The target is a short-chain dehydrogenase from Gammaproteobacteria: MQKTVLVTGCSSGIGLESALDLTRQGFRVLAACRKAEDVARMQDLGLTGILLDLDDPQSVERAAAEVIALTDNRLYGLFNNAGYGVYGPLNTISRQQMEQQFSANFFGAHQLTMLLLPAMTPHGEGRIVMTSSVMGLIASPGRGAYAASKYALEAWSDALRMELRHSGIQVSLIEPGPIRTRFTDNVNQTQKR

The starting design is a 63-residue minibinder: MEKVKAIIDVKTSPPPDSKADVARFRIEGEIPDMEAELIRLIVLILKIPPGDGPVEKLEEFAR

Folding the sequences together gives this model.
């Protein structure tokens, strides 16, 4: 039976290239994109496009229902790749900008995942992959809003992994980092001696 | 200043018979194309069958 994987953030970059590679590996890939033109482009690339705007709770509901229908209630993999950064010193970040930062990176991913879990847990096998980033031993000026959303995702992913421990669903959190050097450490923590 | 290491950390579900709550992996070194390495890693994670130990496959990858 061919396994189906939903990948979010597929209009370019890691999402797109992962979706294409997974297709070559024999998976059925549902490629979620925010814009209809990108969904159409996914079809031209031989992928199944899904319209999904993680900033819109109703879009998330419609996309989840579509995925459930297309998979006959059997989803093997979910790669939560979509996200964006709101950057600037914290005293320049409005409440609305902070809400925006959390919207796709955390609330949208949470909503989508919880809507899809019922299509995953009954089958005793599955994969959920979350893209985080290097989370700080070292805080970074200008990235506080983004970091806050990723810290929340770290805790969420840890909790979900433990809750699903015996379900056959493996939860993986990938933390791509900036390069860890003495320079990076010194910039964040003022260790310049 | 030019010579920097790149790090990719992974936290994942441990094998079913493990007492641990998490399995951890780190890929580090000079990574000339971070995006390509991430794609390879993500595909590997999604490709490993449920009955196989992802720890062994990830250790092989991190080599």
């Amino acid at each position: 039976m061919q396994k189906t994987v939903l990948v979010t953030g597929c209009s370019s970059g890691i999402g797109l290239e992962s979706a294409l590679d997974l297709t070559r590996q024999g998976f059925r890939v549902l490629a979620a994109c925010r814009k209809a033109e990108d969904v159409a482009r996914m079809q031209d690339l031989g992928l199944t496009g899904i319209l999904l705007d993680l900033d819109d709770p109703q879009s998330v509901e419609r996309a989840a229902a579509e995925v459930i229908a297309l998979t006959d209630n059997r989803l093997y993999g979910l790669f939560n790749n979509a996200g964006y950064g709101v950057y600037g010193p914290l005293n320049t970040i409005s409440r609305q900008q902070m809400e925006q930062q959390f919207s796709a990176n955390f609330f949208g991913a949470h909503q989508l995942t919880m809507l899809l879990l019922p299509a995953m847990t009954p089958h005793g096998e599955g994969r959920i992959v979350m893209t985080s980033s290097v989370m700080g031993l070292i805080a970074s000026p200008g990235r506080g809003a983004y970091a806050a959303s990723k810290y929340a995702l770290e805790a969420w992913s840890d909790a979900l992994r433990m809750e699903l421990r015996h379900s056959g669903i493996q939860v993986s959190l990938i933390e791509p980092g900036p390069i860890r050097t003495r320079f990076t450490d010194n910039v964040n923590q003022t260790q310049k001696r | 200043m030019e010579k920097v290491k790149a790090i990719i950390d992974v936290k994942t579900s441990p094998p079913p018979d493990s007492k641990a709550d998490v399995a951890r992996f780190r890929i580090e070194g000079e990574i000339p194309d971070m995006e390509a390495e991430l794609i390879r890693l993500i595909v590997l994670i999604l490709k490993i069958p449920p009955g196989d130990g992802p720890v062994e496959k990830l250790e092989e990858f991190a080599r």

The site has two parts. The binder's first strand pairs with the target strand running from Val171 to Gly177, and the following loop meets target Arg161 and Arg165. Alongside, the binder's first helix covers a largely hydrophobic target patch that includes Val5, Leu22, Phe79, Val129 and Ile174.

All structures and binding outcomes here are computed, with nothing measured in a laboratory. Each mutant carries three binder substitutions and is compared with the template, the best design so far.

What do Ser13Pro, Leu46Gln and Ile48Leu do? Ser13 hydrogen-bonds to target Val171, Leu46 sits among target Val5, Leu22, Arg127 and Val129, and the Ile48 backbone bonds to target Arg127.

Prediction: The mutant is predicted to bind far worse. Pro13 loses both bonds to Val171, and Gln46 puts a polar amide in hydrophobic surroundings. Either could be costly.

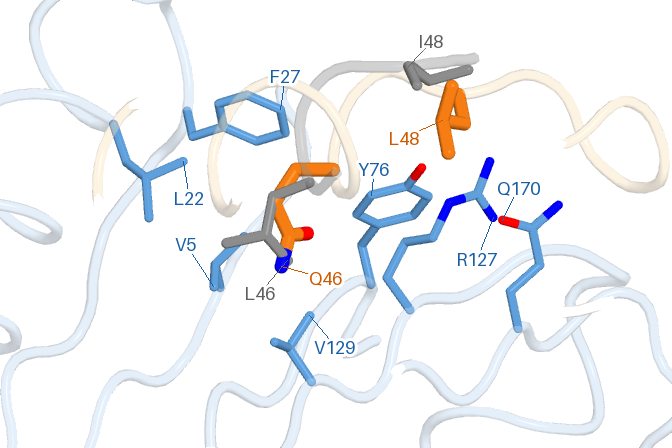
Leu46Gln and Ile48Leu, with old side chains gray, new ones orange, and target residues, including Leu22 and Arg127, blue. Each close-up shows one of several predicted models, with close polar atoms joined by dashes; some don't hold up in repeat predictions, and the text doesn't count them.

How about Val4Ser, Ile42Phe and Ile45Tyr? Val4 touches target Thr181, Ile42 meets target Phe79 and Ile174, and Ile45 lies against target Ser172 and Ile174.

Prediction: This set is predicted to diminish binding sharply. Both rings reach target Val129 while binder Leu46 loses it, which suggests crowding. Ser4 makes little contact.

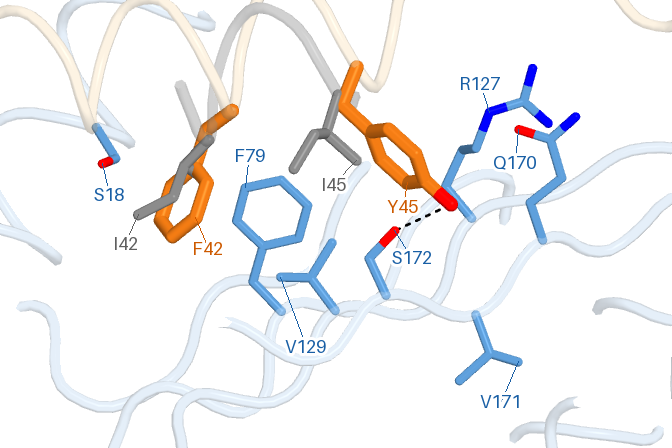
Ile45Tyr and Ile42Phe near target Phe79, Val129 and Ser172.

What follows from Lys5Asp, Ser18Gly and Pro50Leu? Lys5 grazes target Ile179 and Arg180, the Ser18 backbone bonds to target Arg165, and Pro50 rests on target Glu125.

Prediction: The combination is predicted to be very harmful. The binder cannot be placed reliably, so there are no contacts to explain why.

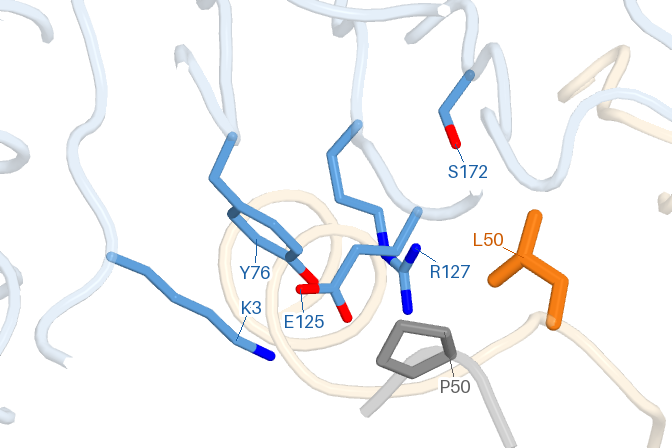
Pro50Leu laid onto the template's pose, near target Glu125 and Arg127.

Do Ser13Thr, Pro15Trp and Pro54Thr matter? Ser13 bonds to target Val171, the Pro15 backbone bonds to target Arg165, and Pro54 touches target Gln170.

Prediction: They are predicted to be harmless, without a gain, so the template stays. Thr13 and Trp15 preserve the old bonds, and Thr54 hydrogen-bonds to target Arg127 and Gln170.

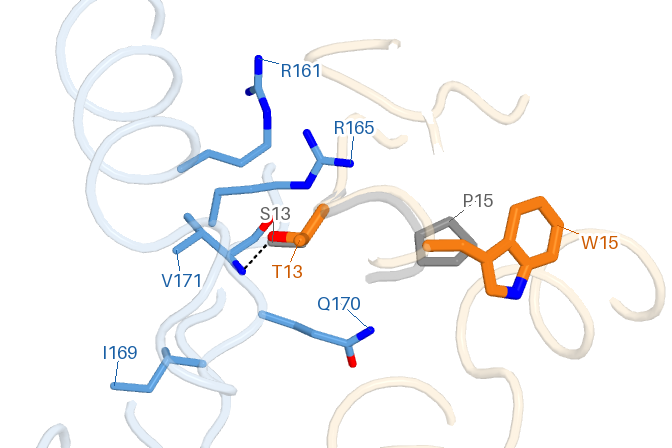
Ser13Thr and Pro15Trp beside target Arg165 and Val171.

What happens with Val10Trp, Asp21Thr and Met34Asp? Val10 brushes target Leu173, Asp21 contacts target Arg161 and Met162, and Met34 has no lasting partner.

Prediction: Much worse binding is predicted. Trp10 reaches target Ile174 and Thr21 keeps the old contacts, while binder Pro14 leaves target Arg165. These small changes hardly explain the loss.

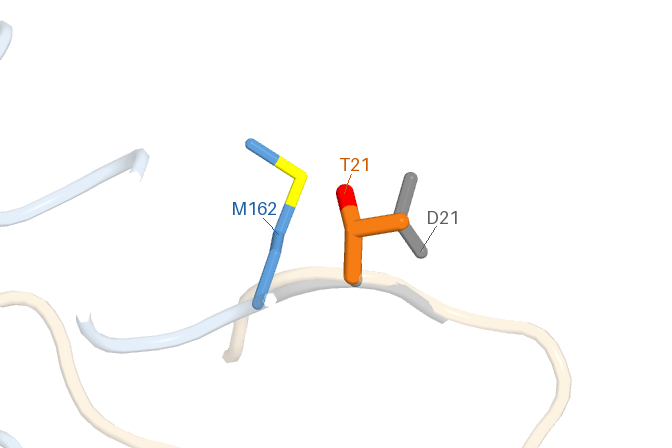
Asp21Thr next to target Met162.

How does a mutant with Asp9Arg, Ile39Phe and Pro54Asn fare? Asp9 pairs its backbone with target Glu175, bringing like charges close. Ile39 touches target Ile14 and Glu17, and Pro54 meets target Gln170.

Prediction: It is predicted to bind worse. Arg9 removes the repulsion, but Phe39 loses Ile14 and Asn54 trades packing for a hydrogen bond, which may outweigh any relief.

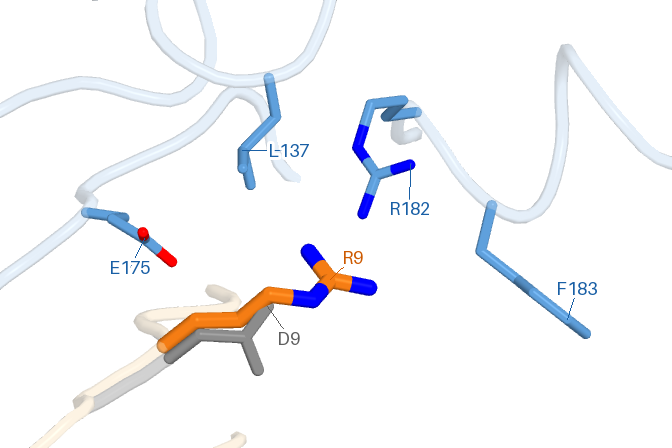
Asp9Arg near target Glu175 and Arg182.

What about Asp9Glu, Glu35Leu and Leu46Lys? Asp9 adjoins target Glu175, Glu35 lies on target Gly13 and Ile14, and Leu46 occupies the hydrophobic patch.

Prediction: These are predicted to diminish binding greatly, and no dependable pose emerges. Burying a lysine charge in the patch is a plausible cause.

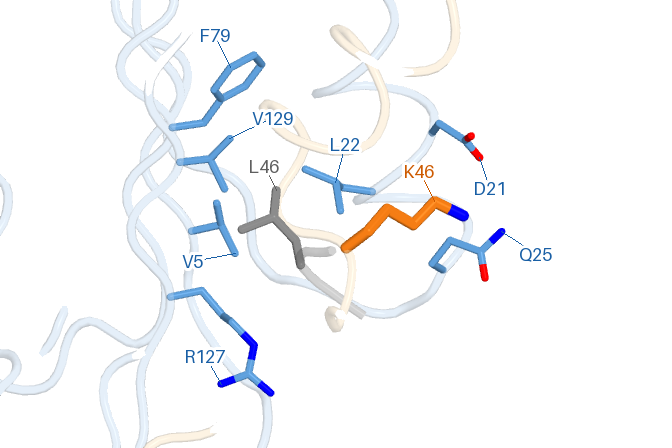
Leu46Lys laid onto the template's pose, among target Val5, Leu22 and Val129.

Is binding affected by Met34Leu, Val43Arg and Lys47Gln? Met34 lacks a steady contact, Val43 touches target Asp21 and Leu22, and Lys47 meets target Gln25 and Phe27.

Prediction: Binding is predicted to be about unchanged, and the template stands. Leu34 reaches target Pro178 and Arg43 forms a salt bridge with target Asp21, perhaps offset by binder Leu46 losing target Val129.

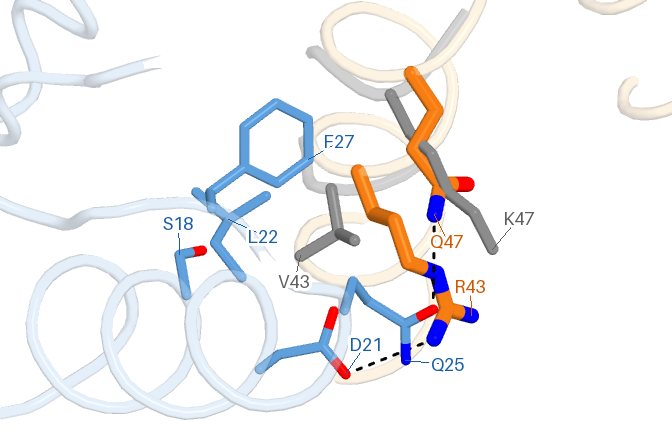
Val43Arg and Lys47Gln facing target Asp21, Gln25 and Phe27.

What comes of Glu35Asp, Leu46Met and Asp52Pro? Glu35 touches target Gly13 and Ile14, Leu46 sits by target Val5 and Leu22, and Asp52 has no stable contact.

Prediction: The trio is predicted to boost binding, and this mutant becomes the template. Met46 adds target Phe27 and Phe79, plus a backbone bond to target Tyr76. Flexible, nonpolar methionine may fit the patch better, though Asp35, still on Ile14, or a loop stiffened by Pro52 could contribute.

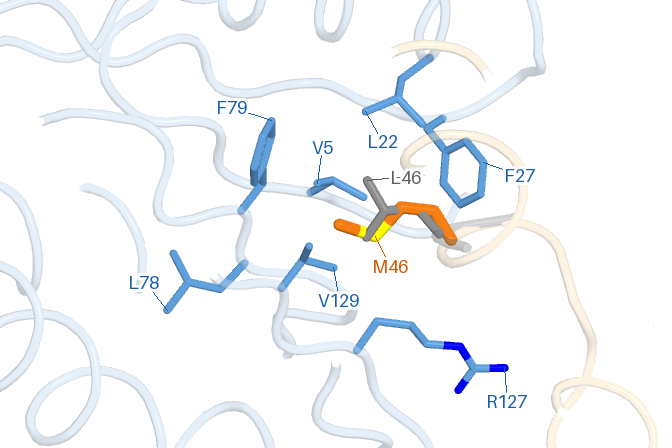
Leu46Met among target Leu22, Phe27 and Phe79.

Where do Met34Asp, Pro49Leu and Pro50Met lead? Met34 has no regular partner, the Pro49 backbone bonds to target Arg127, and Pro50 touches target Glu125.

Prediction: They are predicted to be helpful, and all three enter the template. The pose shifts, with Leu49 covering target Val129, Ser172 and Ile174. Met50 takes roughly the former place of Met46, which now meets target Ser18, Leu22 and Phe79. Asp34 stays free, so fuller hydrophobic coverage is the likely benefit.

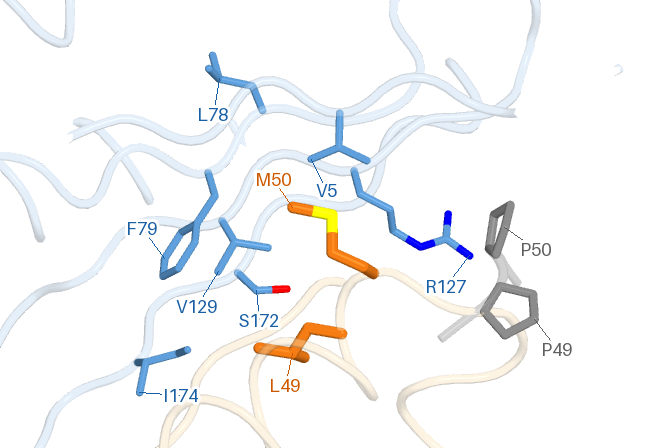
Pro50Met and Pro49Leu near target Phe79, Val129 and Ile174, with the old binder laid onto the new pose.

What is the effect of Val4Tyr, Asp9His and Pro16Phe? Val4 now rests on target Ile179 and Arg180, Asp9 pairs with target Glu175, and Pro16 skims target Arg165.

Prediction: The set is predicted to be neutral and is not kept. Tyr4 moves to target Phe183. His9 retains the backbone pairing without the negative charge, suggesting that the repulsion costs little.

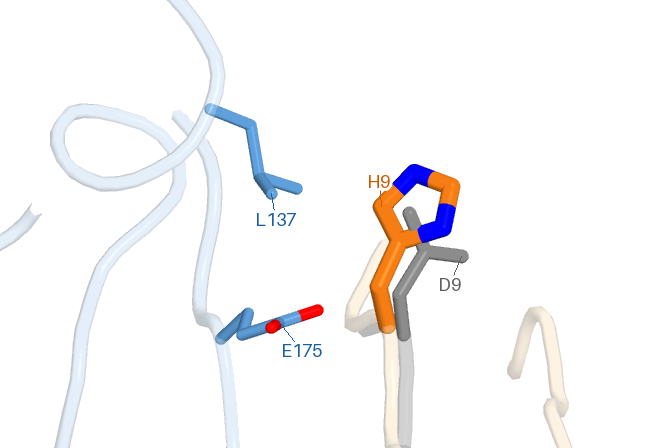
Asp9His beside target Leu137 and Glu175.

How do Ile7Leu, Pro14Val and Leu49Tyr compare? Ile7 pairs with target Gly177, Pro14 leans on target Arg165, and Leu49 covers target Val129, Ser172 and Ile174.

Prediction: This mutant is predicted to bind worse. Leu7 keeps its pairing, but Val14 scarcely reaches Arg165 and Tyr49 retains only Ser172. The ring may be too bulky for leucine's place.

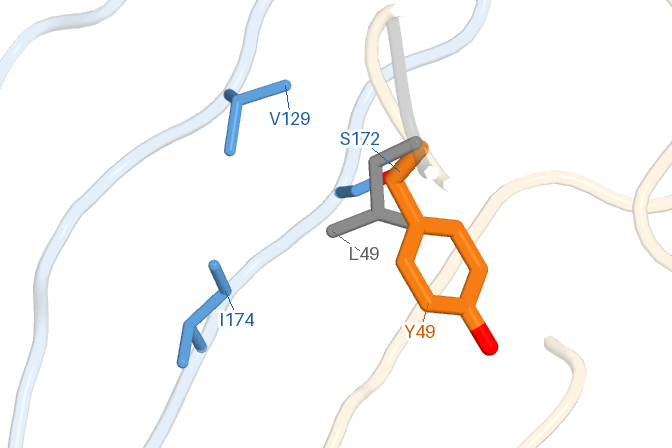
Leu49Tyr against target Val129, Ser172 and Ile174.

What if the substitutions are Lys11Asn, Pro14Tyr and Val22Gln? Lys11 forms salt bridges with target Glu154 and Asp158, Pro14 touches target Arg165, and Val22 meets target Arg161.

Prediction: They are predicted to be harmful. Neutral Asn11 loses both bridges, Tyr14 has no steady contact, and several loop hydrogen bonds disappear. Any of these could contribute.

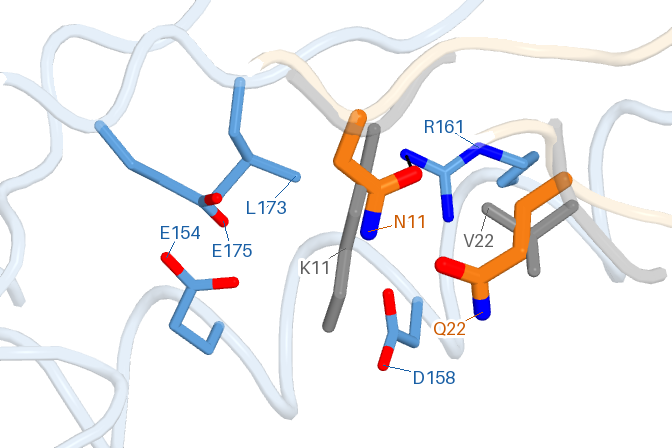
Lys11Asn and Val22Gln near target Glu154, Asp158 and Arg161.

How does the binder respond to Asp9Thr, Pro32Glu and Leu49Gly? Asp9 lies beside target Glu175, Pro32 has no consistent contact, and Leu49 sits over target Val129 and Ile174.

Prediction: It is predicted to bind much worse. Thr9 keeps the pairing and Glu32 stays unengaged, so suspicion falls on Gly49, which has no side chain to cover the patch.

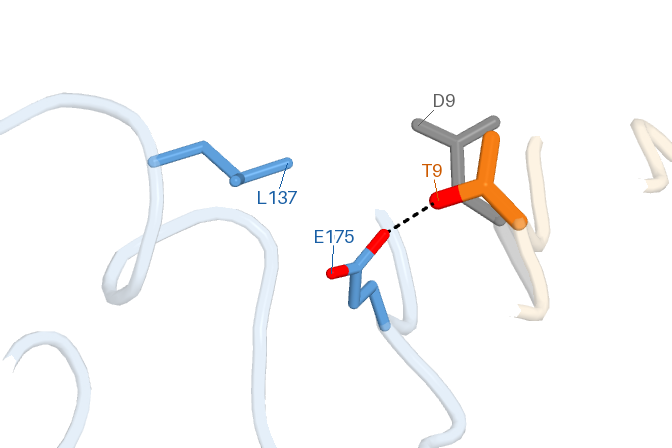
Asp9Thr with target Leu137 and Glu175.

What results from Lys47Ala, Leu49Gly and Met50Pro? Lys47 touches target Asp21 and Gln25, while Leu49 and Met50 span the patch from target Ile174 to Val5.

Prediction: Binding is predicted to diminish steeply. The pose shifts, and Gly49 and Pro50 merely graze target Arg127. Removing two hydrophobic anchors is the probable cause.

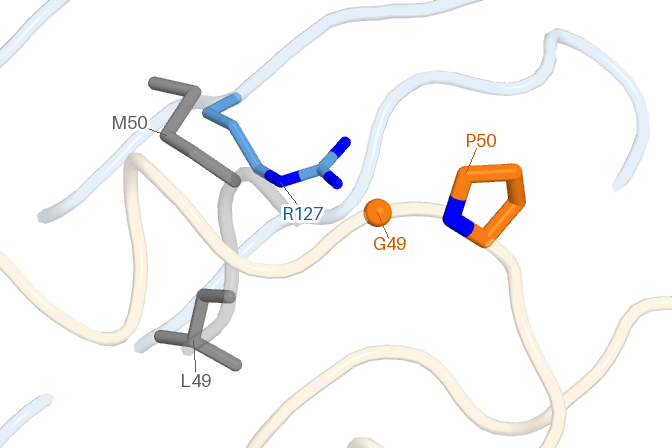
Met50Pro and Leu49Gly by target Arg127, with the old binder laid onto the new pose.

And Lys5Met, Met46Phe and Leu49Pro? Lys5 brushes target Ile179 and Arg180, Met46 meets target Ser18, Leu22 and Phe79, and Leu49 covers target Val129 and Ile174.

Prediction: Together they are predicted to be very harmful. In a shifted pose, Met5 reaches target Phe183 and Phe46 spreads across the patch, but Pro49 is nearly detached. The ring's contacts apparently cannot replace those of Leu49.

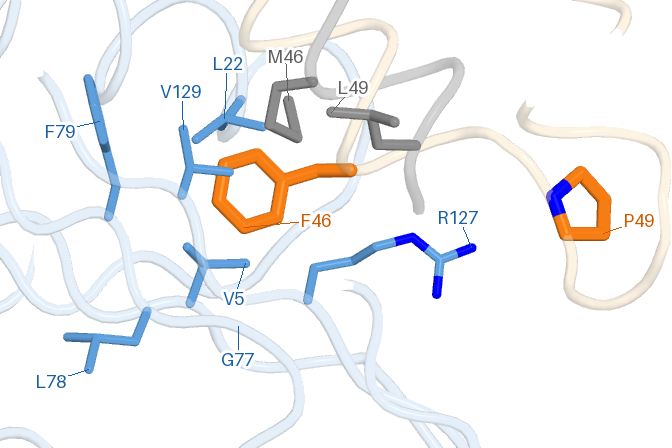
Met46Phe and Leu49Pro near target Phe79 and Arg127, with the old binder laid onto the new pose.

What does Met46Phe do alongside Asp33Leu and Pro54Leu? Met46 touches target Ser18, Leu22 and Phe79, Asp33 skims target Ile179, and Pro54 rests on target Gln170.

Prediction: Worse binding is predicted, although Phe46 adds target Val129 and Leu54 adds target Arg127. The contacts offer no clear explanation, but a rigid ring may fit less comfortably than methionine.

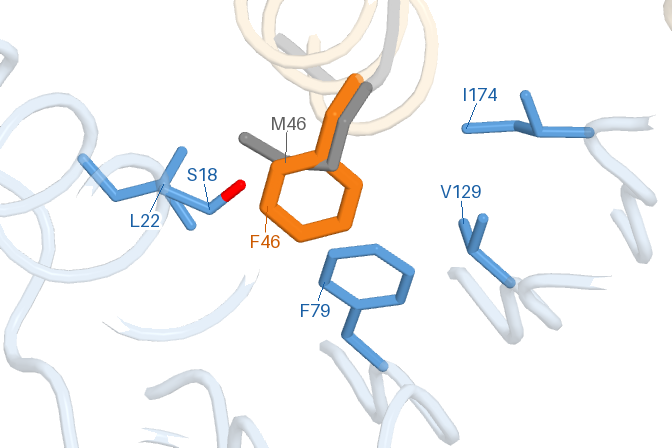
Met46Phe among target Ser18, Leu22, Phe79 and Val129.

Do Lys5Tyr, Ser13Asp and Lys47His change things? Lys5 grazes target Ile179 and Arg180, Ser13 bonds to target Val171, and Lys47 touches target Asp21 and Gln25.

Prediction: They are predicted to be harmless but no better, leaving the template in place. Asp13 loses the backbone pairing yet still hydrogen-bonds to Val171, and a bond from His47 to target Asp21 may compensate.

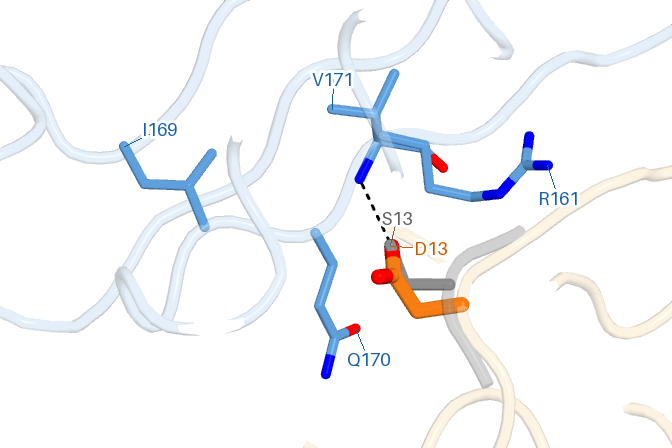
Ser13Asp near target Arg161, Gln170 and Val171.

The best design carries Met34Asp, Glu35Asp, Leu46Met, Pro49Leu, Pro50Met and Asp52Pro. Its interface is modelled with confidence, and it is predicted to bind far better than the start: MEKVKAIIDVKTSPPPDSKADVARFRIEGEIPDDDAELIRLIVLIMKILMGPGPVEKLEEFAR

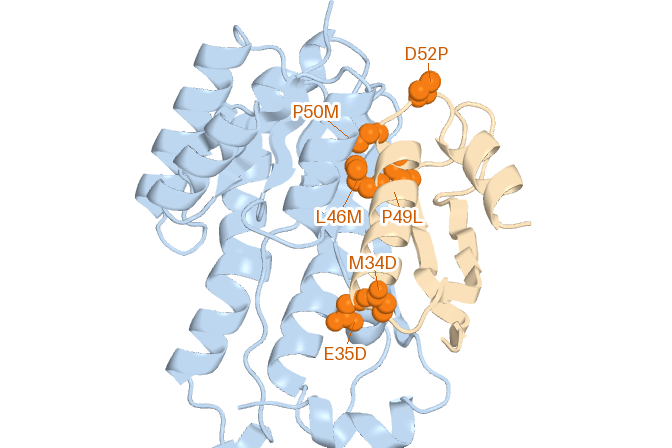
The final complex, with the target pale blue, the binder pale orange, and side chains that differ from the start as orange spheres.

Against this target, the predictions favor a paired strand beside a hydrophobic helix. Binder positions 7, 9 and 11 pair through their backbones with target Gly177, Glu175 and Leu173. A positive side chain at 11 suits target Glu154 and Asp158, a small polar one at 13 bonds to target Val171, and proline at 14 rests on target Arg165.

On the helix, they favor nonpolar, nonaromatic side chains: isoleucine at 39 and 42, methionine at 46 and 50, and leucine at 49. Positions 43 and 47, near the patch's polar edge, appear more tolerant. Because the substitutions come in groups, individual blame is inferred, but the predictions argue against polar or charged residues at 46, aromatic rings in the patch, glycine or proline at 49, and proline at 13.